# Redesigning a small helical binder for the odorant-binding protein OBP2

Target, OBP2 from the moth Mythimna: MSDFTCIILCALVMSISRVDAGVPLGLGDINAILLDCANKNKVTNDQLRAVVKSQDTTNVNPCFFACLFKKSRFLNGKGDLDVNAGLAYVKQVMPNRPEIAMVENVVKKCESVKNVPVKDGAAGCERAALVVACLVEQKKTLKPK

Binder, 74-residue starting design: SLSKDEMAYLMFLIAFFPEKYKSKVTKEEIEEFVESLPPDEEMLALFILAMLRPFGVDDFADIVEKAIEEKFGQ

Structure prediction before any mutation:
């Protein structure tokens, strides 16, 4: 029931941005990253409206989430999950944010996804879908009423 | 005044930490943010709505949803 929002927030916090290596503060890139990843992966407004109504992300191309995770370093160029690289990146671009501790707790509980066999290699879309499913499950234990 | 990206980030923070961040923005600022979006960026407002609803921040979700309907026609 609250599954979709945790995924998007975690992905966006993780993807705040040093899109162009050496670029300064990350806040200026959120919209550009969302639109770039959505356009490249054919995510449409109608799909998002369906997600809002159903609260079910399985209608969204998982390569969209892979795009976001690669921007945030949580997926590497080989399509592998690298939680430590992603957390290091988030801490570098958003130092001293109290939200980082929650992000770390959630993603660490999902680190075992790196061991699940997937078939699409460097694309990382199947891995991203597994990460998203795990993040959704972890969110259920964190949401206050 | 907040940039488009700063406003989007703040709306994501509100979805996750409403008690801490809801006071940082007014209904009118939310309406102006959505109204300012070009047609090809309706998706940003939809992402924000998809964050607010499941977290139960329904008062802010209603504001965003209504603004989307008025600007973009659903």

Odorant-binding proteins carry small, greasy odor molecules in insects. The binder is a helical miniprotein, and its first and fourth helices supply most of the contacts. Both the complexes and the binding outcomes described here are computed by models, not measured in a laboratory.

The site on OBP2 is largely greasy, with a polar rim. Leu34, Leu35, Ala38, Leu48, Val51 and Val52 offer hydrophobic surface to the binder's helix 4, while the target's Asn31, Asn45, Arg49 and Glu99 offer charge or hydrogen bonds. In the starting model, the binder's Met43 and Phe47 sit against the greasy part, Glu42 forms a salt bridge with the target's Arg49, and Phe16 and Phe17 in and just after helix 1 rest on the target's Met102.

Trial 1. The mutation is Ala50→Gly, in helix 4 of the binder. Ala50 is a small residue resting against the target's Phe4. The change is predicted to impair binding, so alanine stays. Gly50 makes only slight contact with the target's Val52, and the whole pose moves. Glycine has no side chain to pack, which probably costs the helix some of its hold here.

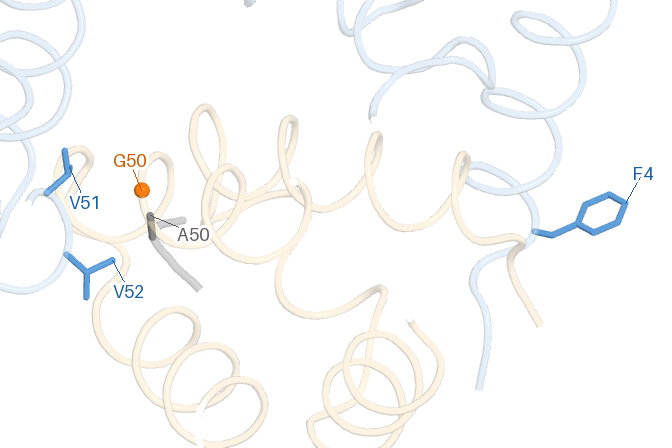
Ala50→Gly near the target's Phe4, Val51 and Val52, with the old side chain in gray, the new one in orange and the target's residues in blue. Dashes in these pictures mark polar contacts in a single prediction; the text counts only contacts that most of the models share.

Trial 2. Lys4→Pro falls in helix 1, near the binder's N-terminus, where Lys4 only grazes the target's Asn31. This mutation is predicted to improve binding, and Pro4 is carried forward. The backbone of Pro4 now hydrogen-bonds to Asn31, while Glu41 of the binder gives up its own hydrogen bond to that residue. Leu44 also reaches the target's Leu35, and Phe47 reaches Phe4. A likely reason is that proline's rigidity suits the beginning of a helix.

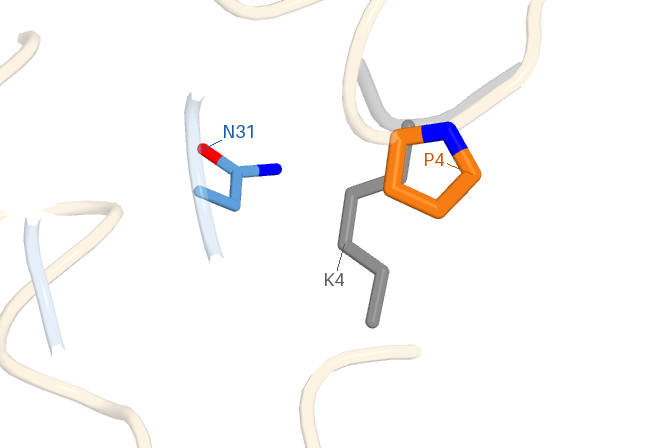
Lys4→Pro beside the target's Asn31.

Trial 3. Two mutations come together: Tyr21→Ser in helix 2 and Leu49→Tyr in helix 4. Tyr21 lightly touches the target's Glu99, and Leu49 packs against the target's Val52. Together they are predicted to impair binding severely, and neither is kept. The model can't place the new binder with confidence, so there are no reliable contacts to explain the loss. Nor can it be divided between the two mutations.

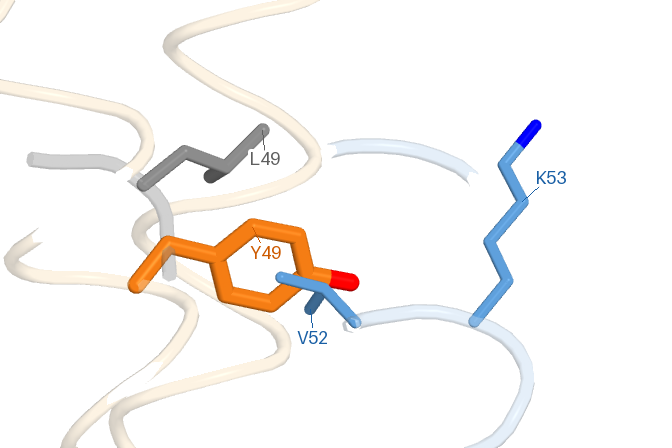
Leu49→Tyr near the target's Val52 and Lys53.

Trial 4. Pro54→His is in helix 4, where Pro54 lies against Met1 and Ser2 in the target's N-terminal tail. Binding is predicted to be severely impaired, and proline remains. His54 keeps both contacts and even adds a side-chain hydrogen bond to the backbone of Ser2. Elsewhere, though, the pose shifts: Pro4 loses its hydrogen bond to the target's Asn31, and the side chain of Asp5 swaps its hydrogen bonds to the backbone of Ile30 and Asn31 for one to Leu27. The local gain apparently doesn't make up for these losses.

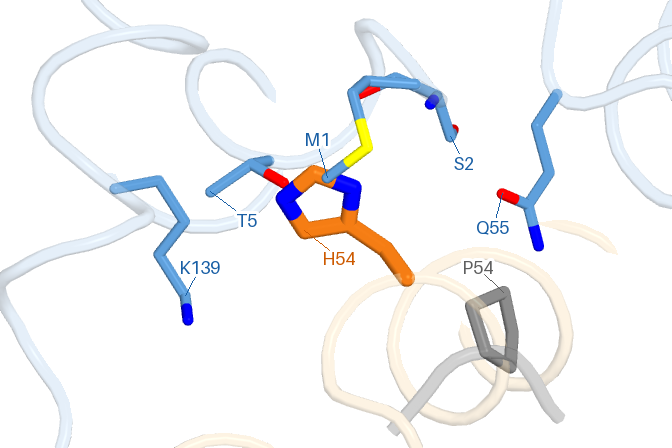
Pro54→His near the target's Met1, Ser2, Thr5, Gln55 and Lys139.

Trial 5. Leu46→Ile swaps one greasy side chain for another of the same size in helix 4. Leu46 packs on the target's Asn45, Leu48 and Arg49. The swap is predicted to impair binding, and the best design so far is unchanged. Ile46 touches the same three residues, so its own contacts don't explain the result. The pose does shift, costing Pro4 its hydrogen bond to Asn31 and Asp5 its bond to the backbone of that residue. Isoleucine's branching close to the backbone may fit this helix less well.

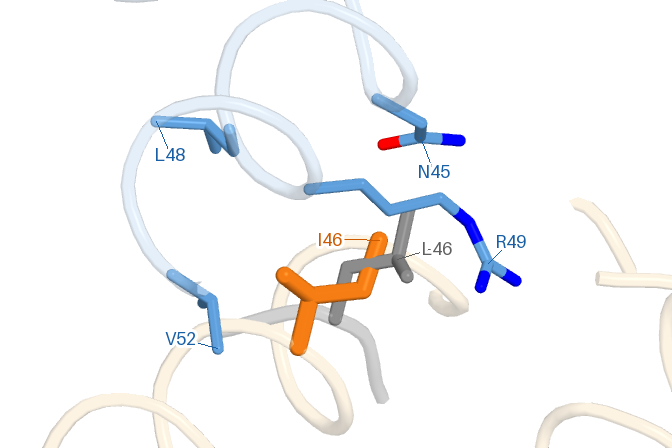
Leu46→Ile near the target's Asn45, Leu48, Arg49 and Val52.

Trial 6. Pro54→Ser returns to the position that packs on the target's Met1 and Ser2. It, too, is predicted to impair binding, and proline stays. Ser54 has no lasting contact with the target, and the hydrogen bonds of Pro4 and Asp5 to the target's Ile30 and Asn31 disappear as the pose shifts. Serine is small and polar, so it probably has too little greasy surface to hold on here.

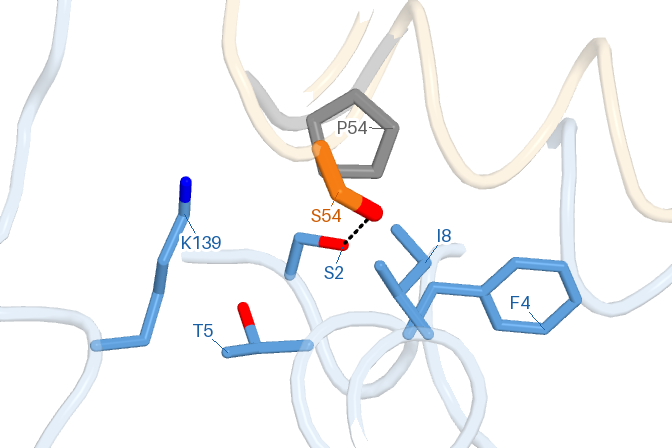
Pro54→Ser near the target's Ser2, Phe4, Thr5, Ile8 and Lys139, with the old binder laid onto the new pose.

Trial 7. Tyr21→Phe removes a single hydroxyl group from helix 2. Tyr21 makes light contact with the target's Glu99. The model again predicts impaired binding, and tyrosine is retained. Phe21 touches Glu99 just as lightly, so the contacts at this position don't account for the change. What differs is the pose, in which Pro4 and Asp5 lose their hydrogen bonds to Ile30 and Asn31 while the binder's Leu44 gains contact with the target's Leu27 and Leu34.

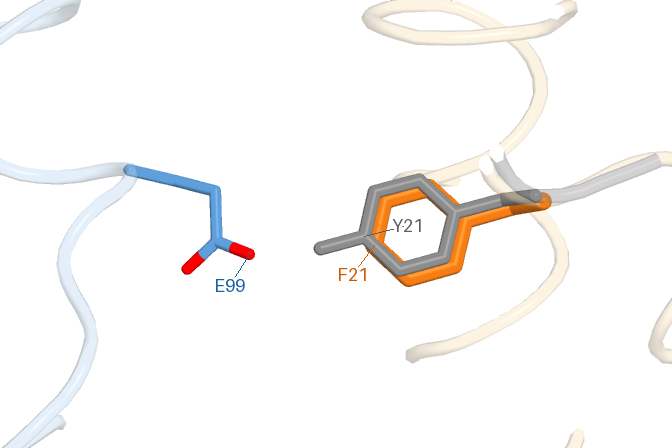
Tyr21→Phe beside the target's Glu99, with the old binder laid onto the new pose.

Trial 8. Ala50→His puts a larger, polar ring where Ala50 rests on the target's Phe4. It is predicted to impair binding severely, so Ala50 is kept. His50 packs on the target's Val52 instead, and the pose shifts. Asp5 now hydrogen-bonds to the backbone of Leu27 rather than to Ile30 and Asn31, and the bond from Pro4 is gone. The ring is probably too bulky for a place that holds an alanine.

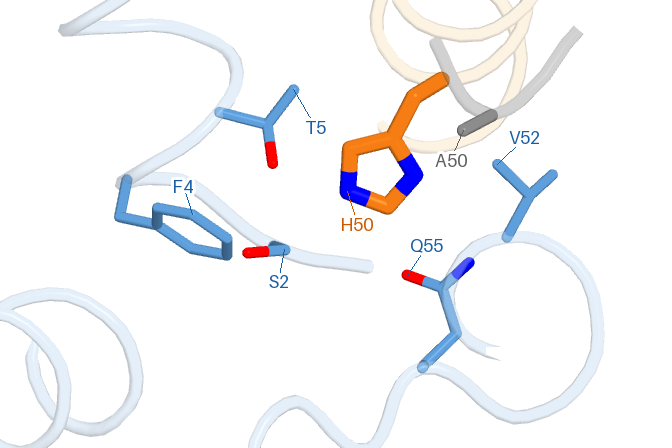
Ala50→His near the target's Ser2, Phe4, Thr5, Val52 and Gln55.

Trial 9. Met43→Leu and Pro54→Ile are made together in helix 4. Met43 packs on the target's Leu35, Ala38, Thr44 and Leu48, and Pro54 on Met1 and Ser2. The pair is predicted to improve binding, and both mutations are carried forward. Leu43 holds Leu35, Ala38 and Leu48, adds the target's Val43, and its backbone hydrogen-bonds to Asn45. Ile54 turns to Val51 and Gln55. Greasy side chains facing greasy residues plausibly help, but this trial can't say which mutation matters more.

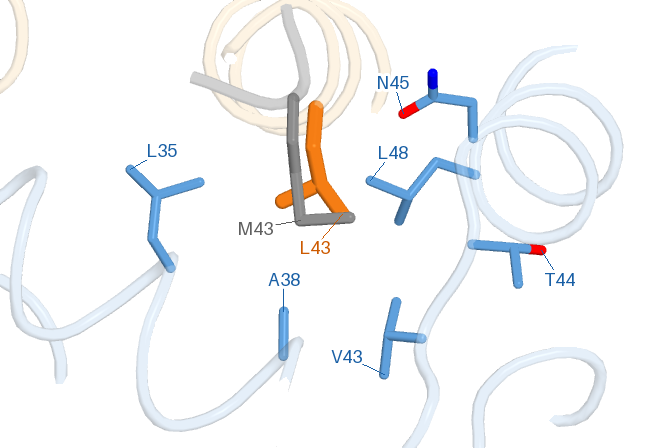
Met43→Leu near the target's Leu35, Ala38, Val43, Thr44, Asn45 and Leu48.

Trial 10. Ile54→Asp replaces the new isoleucine, which packs on the target's Val51 and Gln55, with a charged residue. Binding is predicted to be severely impaired, and Ile54 stays. Asp54 does find polar partners, with a hydrogen bond to the target's Thr5 and a backbone hydrogen bond to Lys143. But it leaves Val51, and Asp5 loses its hold on Ile30 and Asn31. A negative charge is probably a poor trade for greasy contact here.

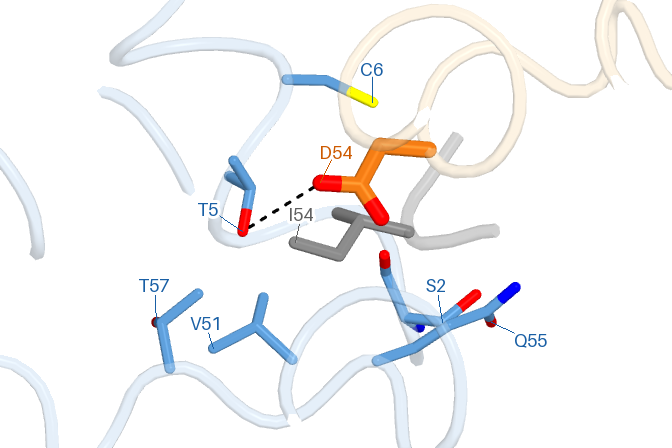
Ile54→Asp near the target's Ser2, Thr5, Cys6, Val51, Gln55 and Thr57.

Trial 11. Ala50→Leu and Phe55→Glu are neighbors in helix 4. Ala50 now packs on the target's Val51, and Phe55 on Asp3 and Lys139. Together they are predicted to impair binding, and neither is adopted. Leu50 packs on both Val51 and Val52, whereas Glu55 only brushes Asp3, Thr5, Lys139 and Lys143. Asp5 also loses its contacts with Ile30 and Asn31. Losing the aromatic ring at 55 may contribute, but the two effects aren't separated.

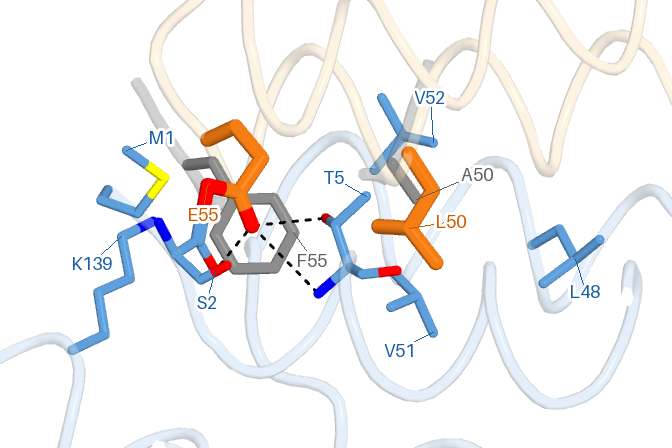
Phe55→Glu and Ala50→Leu near the target's Met1, Ser2, Thr5, Leu48, Val51, Val52 and Lys139.

Trial 12. Ile14→Ala trims a side chain in helix 1 that has no lasting contact with the target. The mutation is predicted to improve binding, and Ala14 is carried forward. Ala14 doesn't touch the target either, so any benefit must be indirect. The pose shifts: Phe16 moves from the target's Asp3 and Cys6 to Val106, Phe17 from Glu99 to Val103, and Lys20 gains Met102. Perhaps the smaller side chain lets helix 1 settle differently.

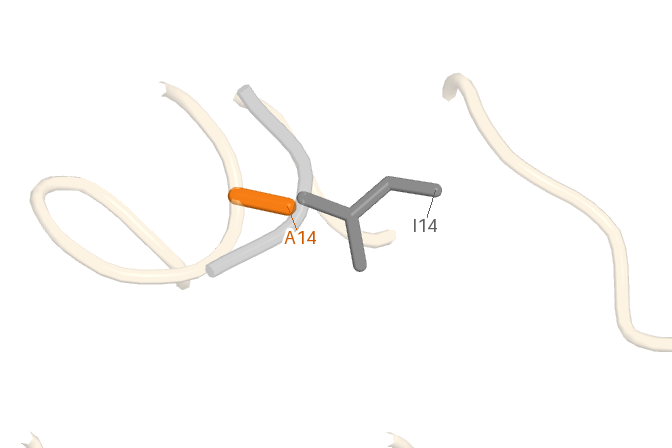
Ile14→Ala in helix 1, with no target residue close enough to be drawn.

Trial 13. Asp5→Glu in helix 1 is paired with Ile54→Gln in helix 4. Asp5 packs on the target's Ile30 and Asn31 and hydrogen-bonds to their backbone; Ile54 packs on Val51, Gln55 and Val136. The pair is predicted to impair binding severely, and both are dropped. Glu5 binds the backbone of Leu27 instead, Gln54 has only loose contacts, and Tyr9 loses its hydrogen bond to the target's Glu99. Glutamate's extra length may spoil the fit at position 5, though glutamine's polarity could equally be at fault at 54.

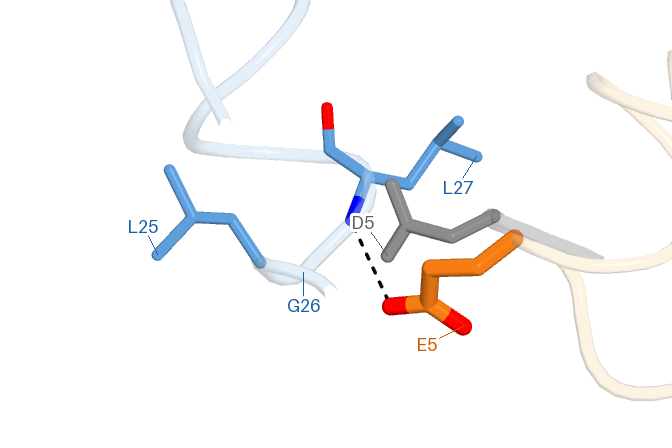
Asp5→Glu near the target's Leu25, Gly26 and Leu27, with the old binder laid onto the new pose.

Trial 14. Leu43→Phe enlarges a central side chain of helix 4. Leu43 packs on the target's Leu35, Ala38, Val43 and Leu48, and its backbone hydrogen-bonds to Asn45. Phenylalanine is predicted to impair binding, so leucine stays. Phe43 actually touches more of the target, adding Leu34, Thr44 and Phe64, but its backbone bond to Asn45 is lost, as are those of Pro4 and Asp5 to Ile30 and Asn31. The larger ring probably fits only by pushing the binder out of place.

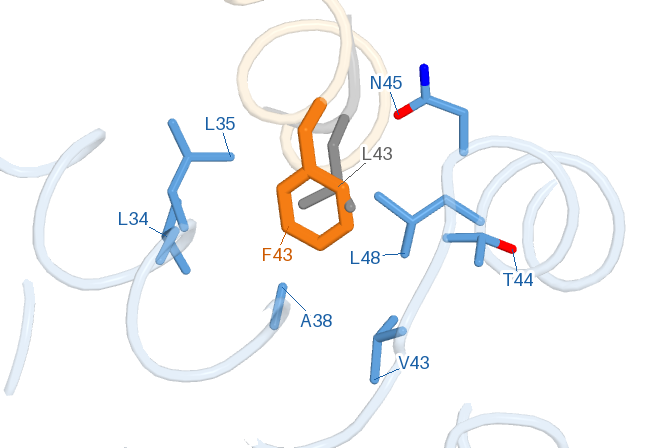
Leu43→Phe near the target's Leu34, Leu35, Ala38, Val43, Thr44, Asn45 and Leu48.

Trial 15. Leu43→Met and Ile54→Pro restore the starting residues at both positions. Leu43 has the contacts just described, and Ile54 packs on the target's Val51, Gln55 and Val136. This pair is predicted to impair binding severely, and Leu43 and Ile54 remain. Met43 still packs well, on Leu35, Ala38, Thr44, Asn45 and Leu48, but Pro54 only grazes Gln55. The loss of greasy contact at 54 is a plausible cause, though the pair leaves the shares unresolved.

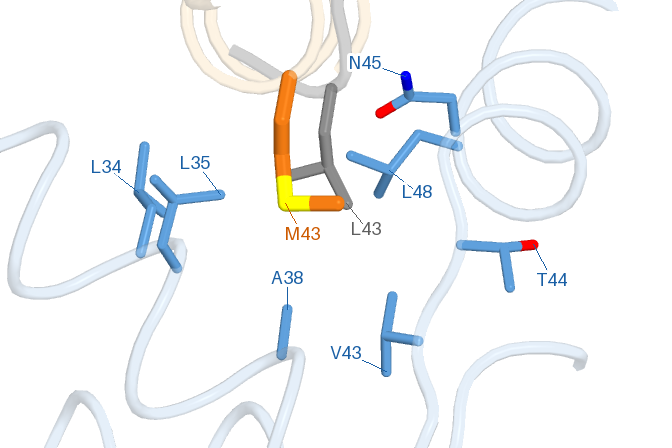
Leu43→Met near the target's Leu34, Leu35, Ala38, Val43, Thr44, Asn45 and Leu48.

Trial 16. Glu41→Tyr and Glu42→Ala sit where a loop leads into helix 4. Glu41 packs on the target's Leu35, and Glu42 forms a salt bridge with Arg49. The two together are predicted to impair binding, and both glutamates are kept. Tyr41 packs on Leu27 and Asn31, but Ala42 merely skims Asn45 and can't pair with Arg49. The lost salt bridge may matter, although the mutation at 41 clouds the reading.

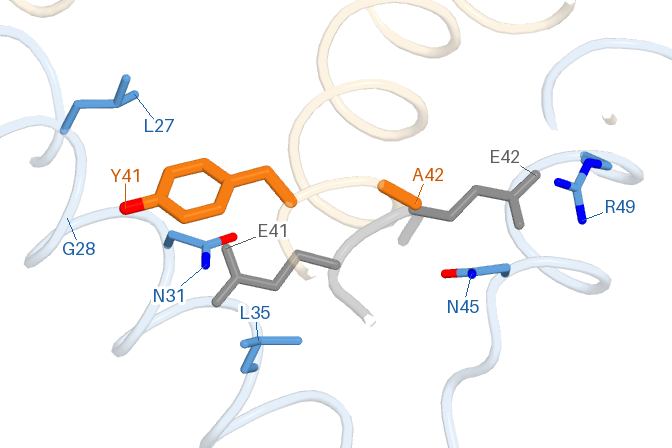
Glu41→Tyr and Glu42→Ala near the target's Leu27, Gly28, Asn31, Leu35, Asn45 and Arg49.

Trial 17. Glu42→Gln keeps the side chain's size but removes its charge, and so tests the salt bridge to the target's Arg49 on its own. It is predicted to impair binding severely, and Glu42 stays. Gln42 still hydrogen-bonds to Arg49, yet the pose shifts and the bond from Pro4 to Asn31 is lost. A neutral partner is probably a weaker match for a positively charged arginine.

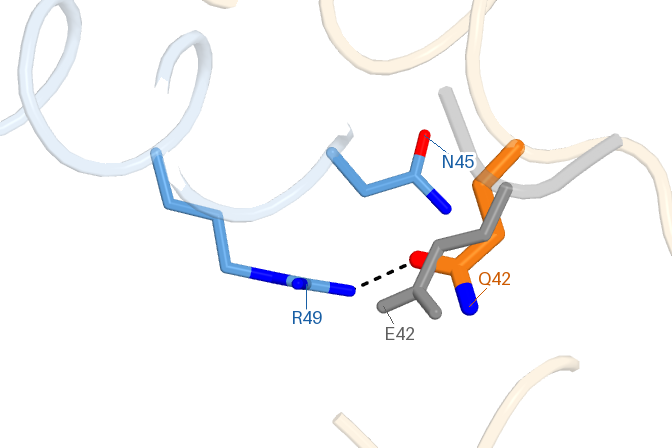
Glu42→Gln near the target's Asn45 and Arg49.

The best design overall is therefore the one from trial 12, which carries Lys4→Pro, Ile14→Ala, Met43→Leu and Pro54→Ile. It is predicted to bind far better than the starting design, and its modeled interface is confident.

Final design: SLSPDEMAYLMFLAAFFPEKYKSKVTKEEIEEFVESLPPDEELLALFILAMLRIFGVDDFADIVEKAIEEKFGQ

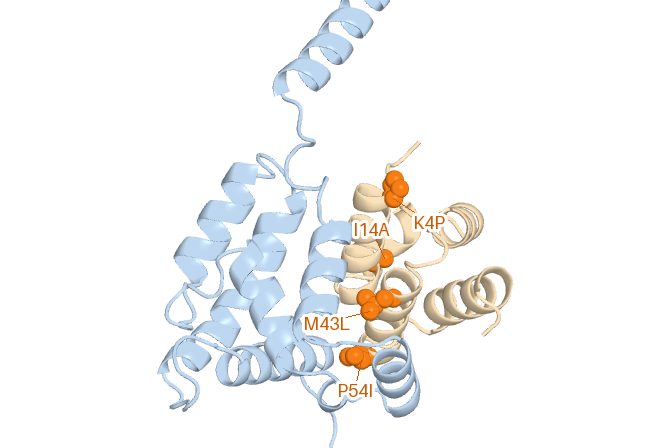
The whole final complex, with the target in pale blue, the binder in pale orange and the side chains that differ from the start as orange spheres.

What does this target want from a binder? The predictions favor a greasy face on helix 4, with leucine at 43 and 46 and isoleucine at 54, against the target's Leu35, Ala38, Leu48 and Val51. Size matters as well as greasiness: phenylalanine at 43 does worse despite touching more. At 54, aspartate fares badly on its own, and serine and histidine fall short even of proline. Position 50 favors alanine, since both glycine and histidine are predicted to do worse; leucine was tried only alongside another mutation.

Around the rim, the predictions favor a negative charge at 42 to face the target's Arg49. They also favor proline at 4, whose backbone meets Asn31, and tyrosine at 21, for reasons the contacts don't reveal. Aspartate at 5 and phenylalanine at 55 look worth keeping, but each was tested only in a pair. Alanine at 14 shows that a residue away from the target can matter too.

The things to avoid are polar or charged groups at 54, bulky ones at 50, and judging a mutation by its local contacts alone. Many of the weaker designs gain a contact in one place while Pro4 or Asp5 loses its grip on the target's Ile30 and Asn31.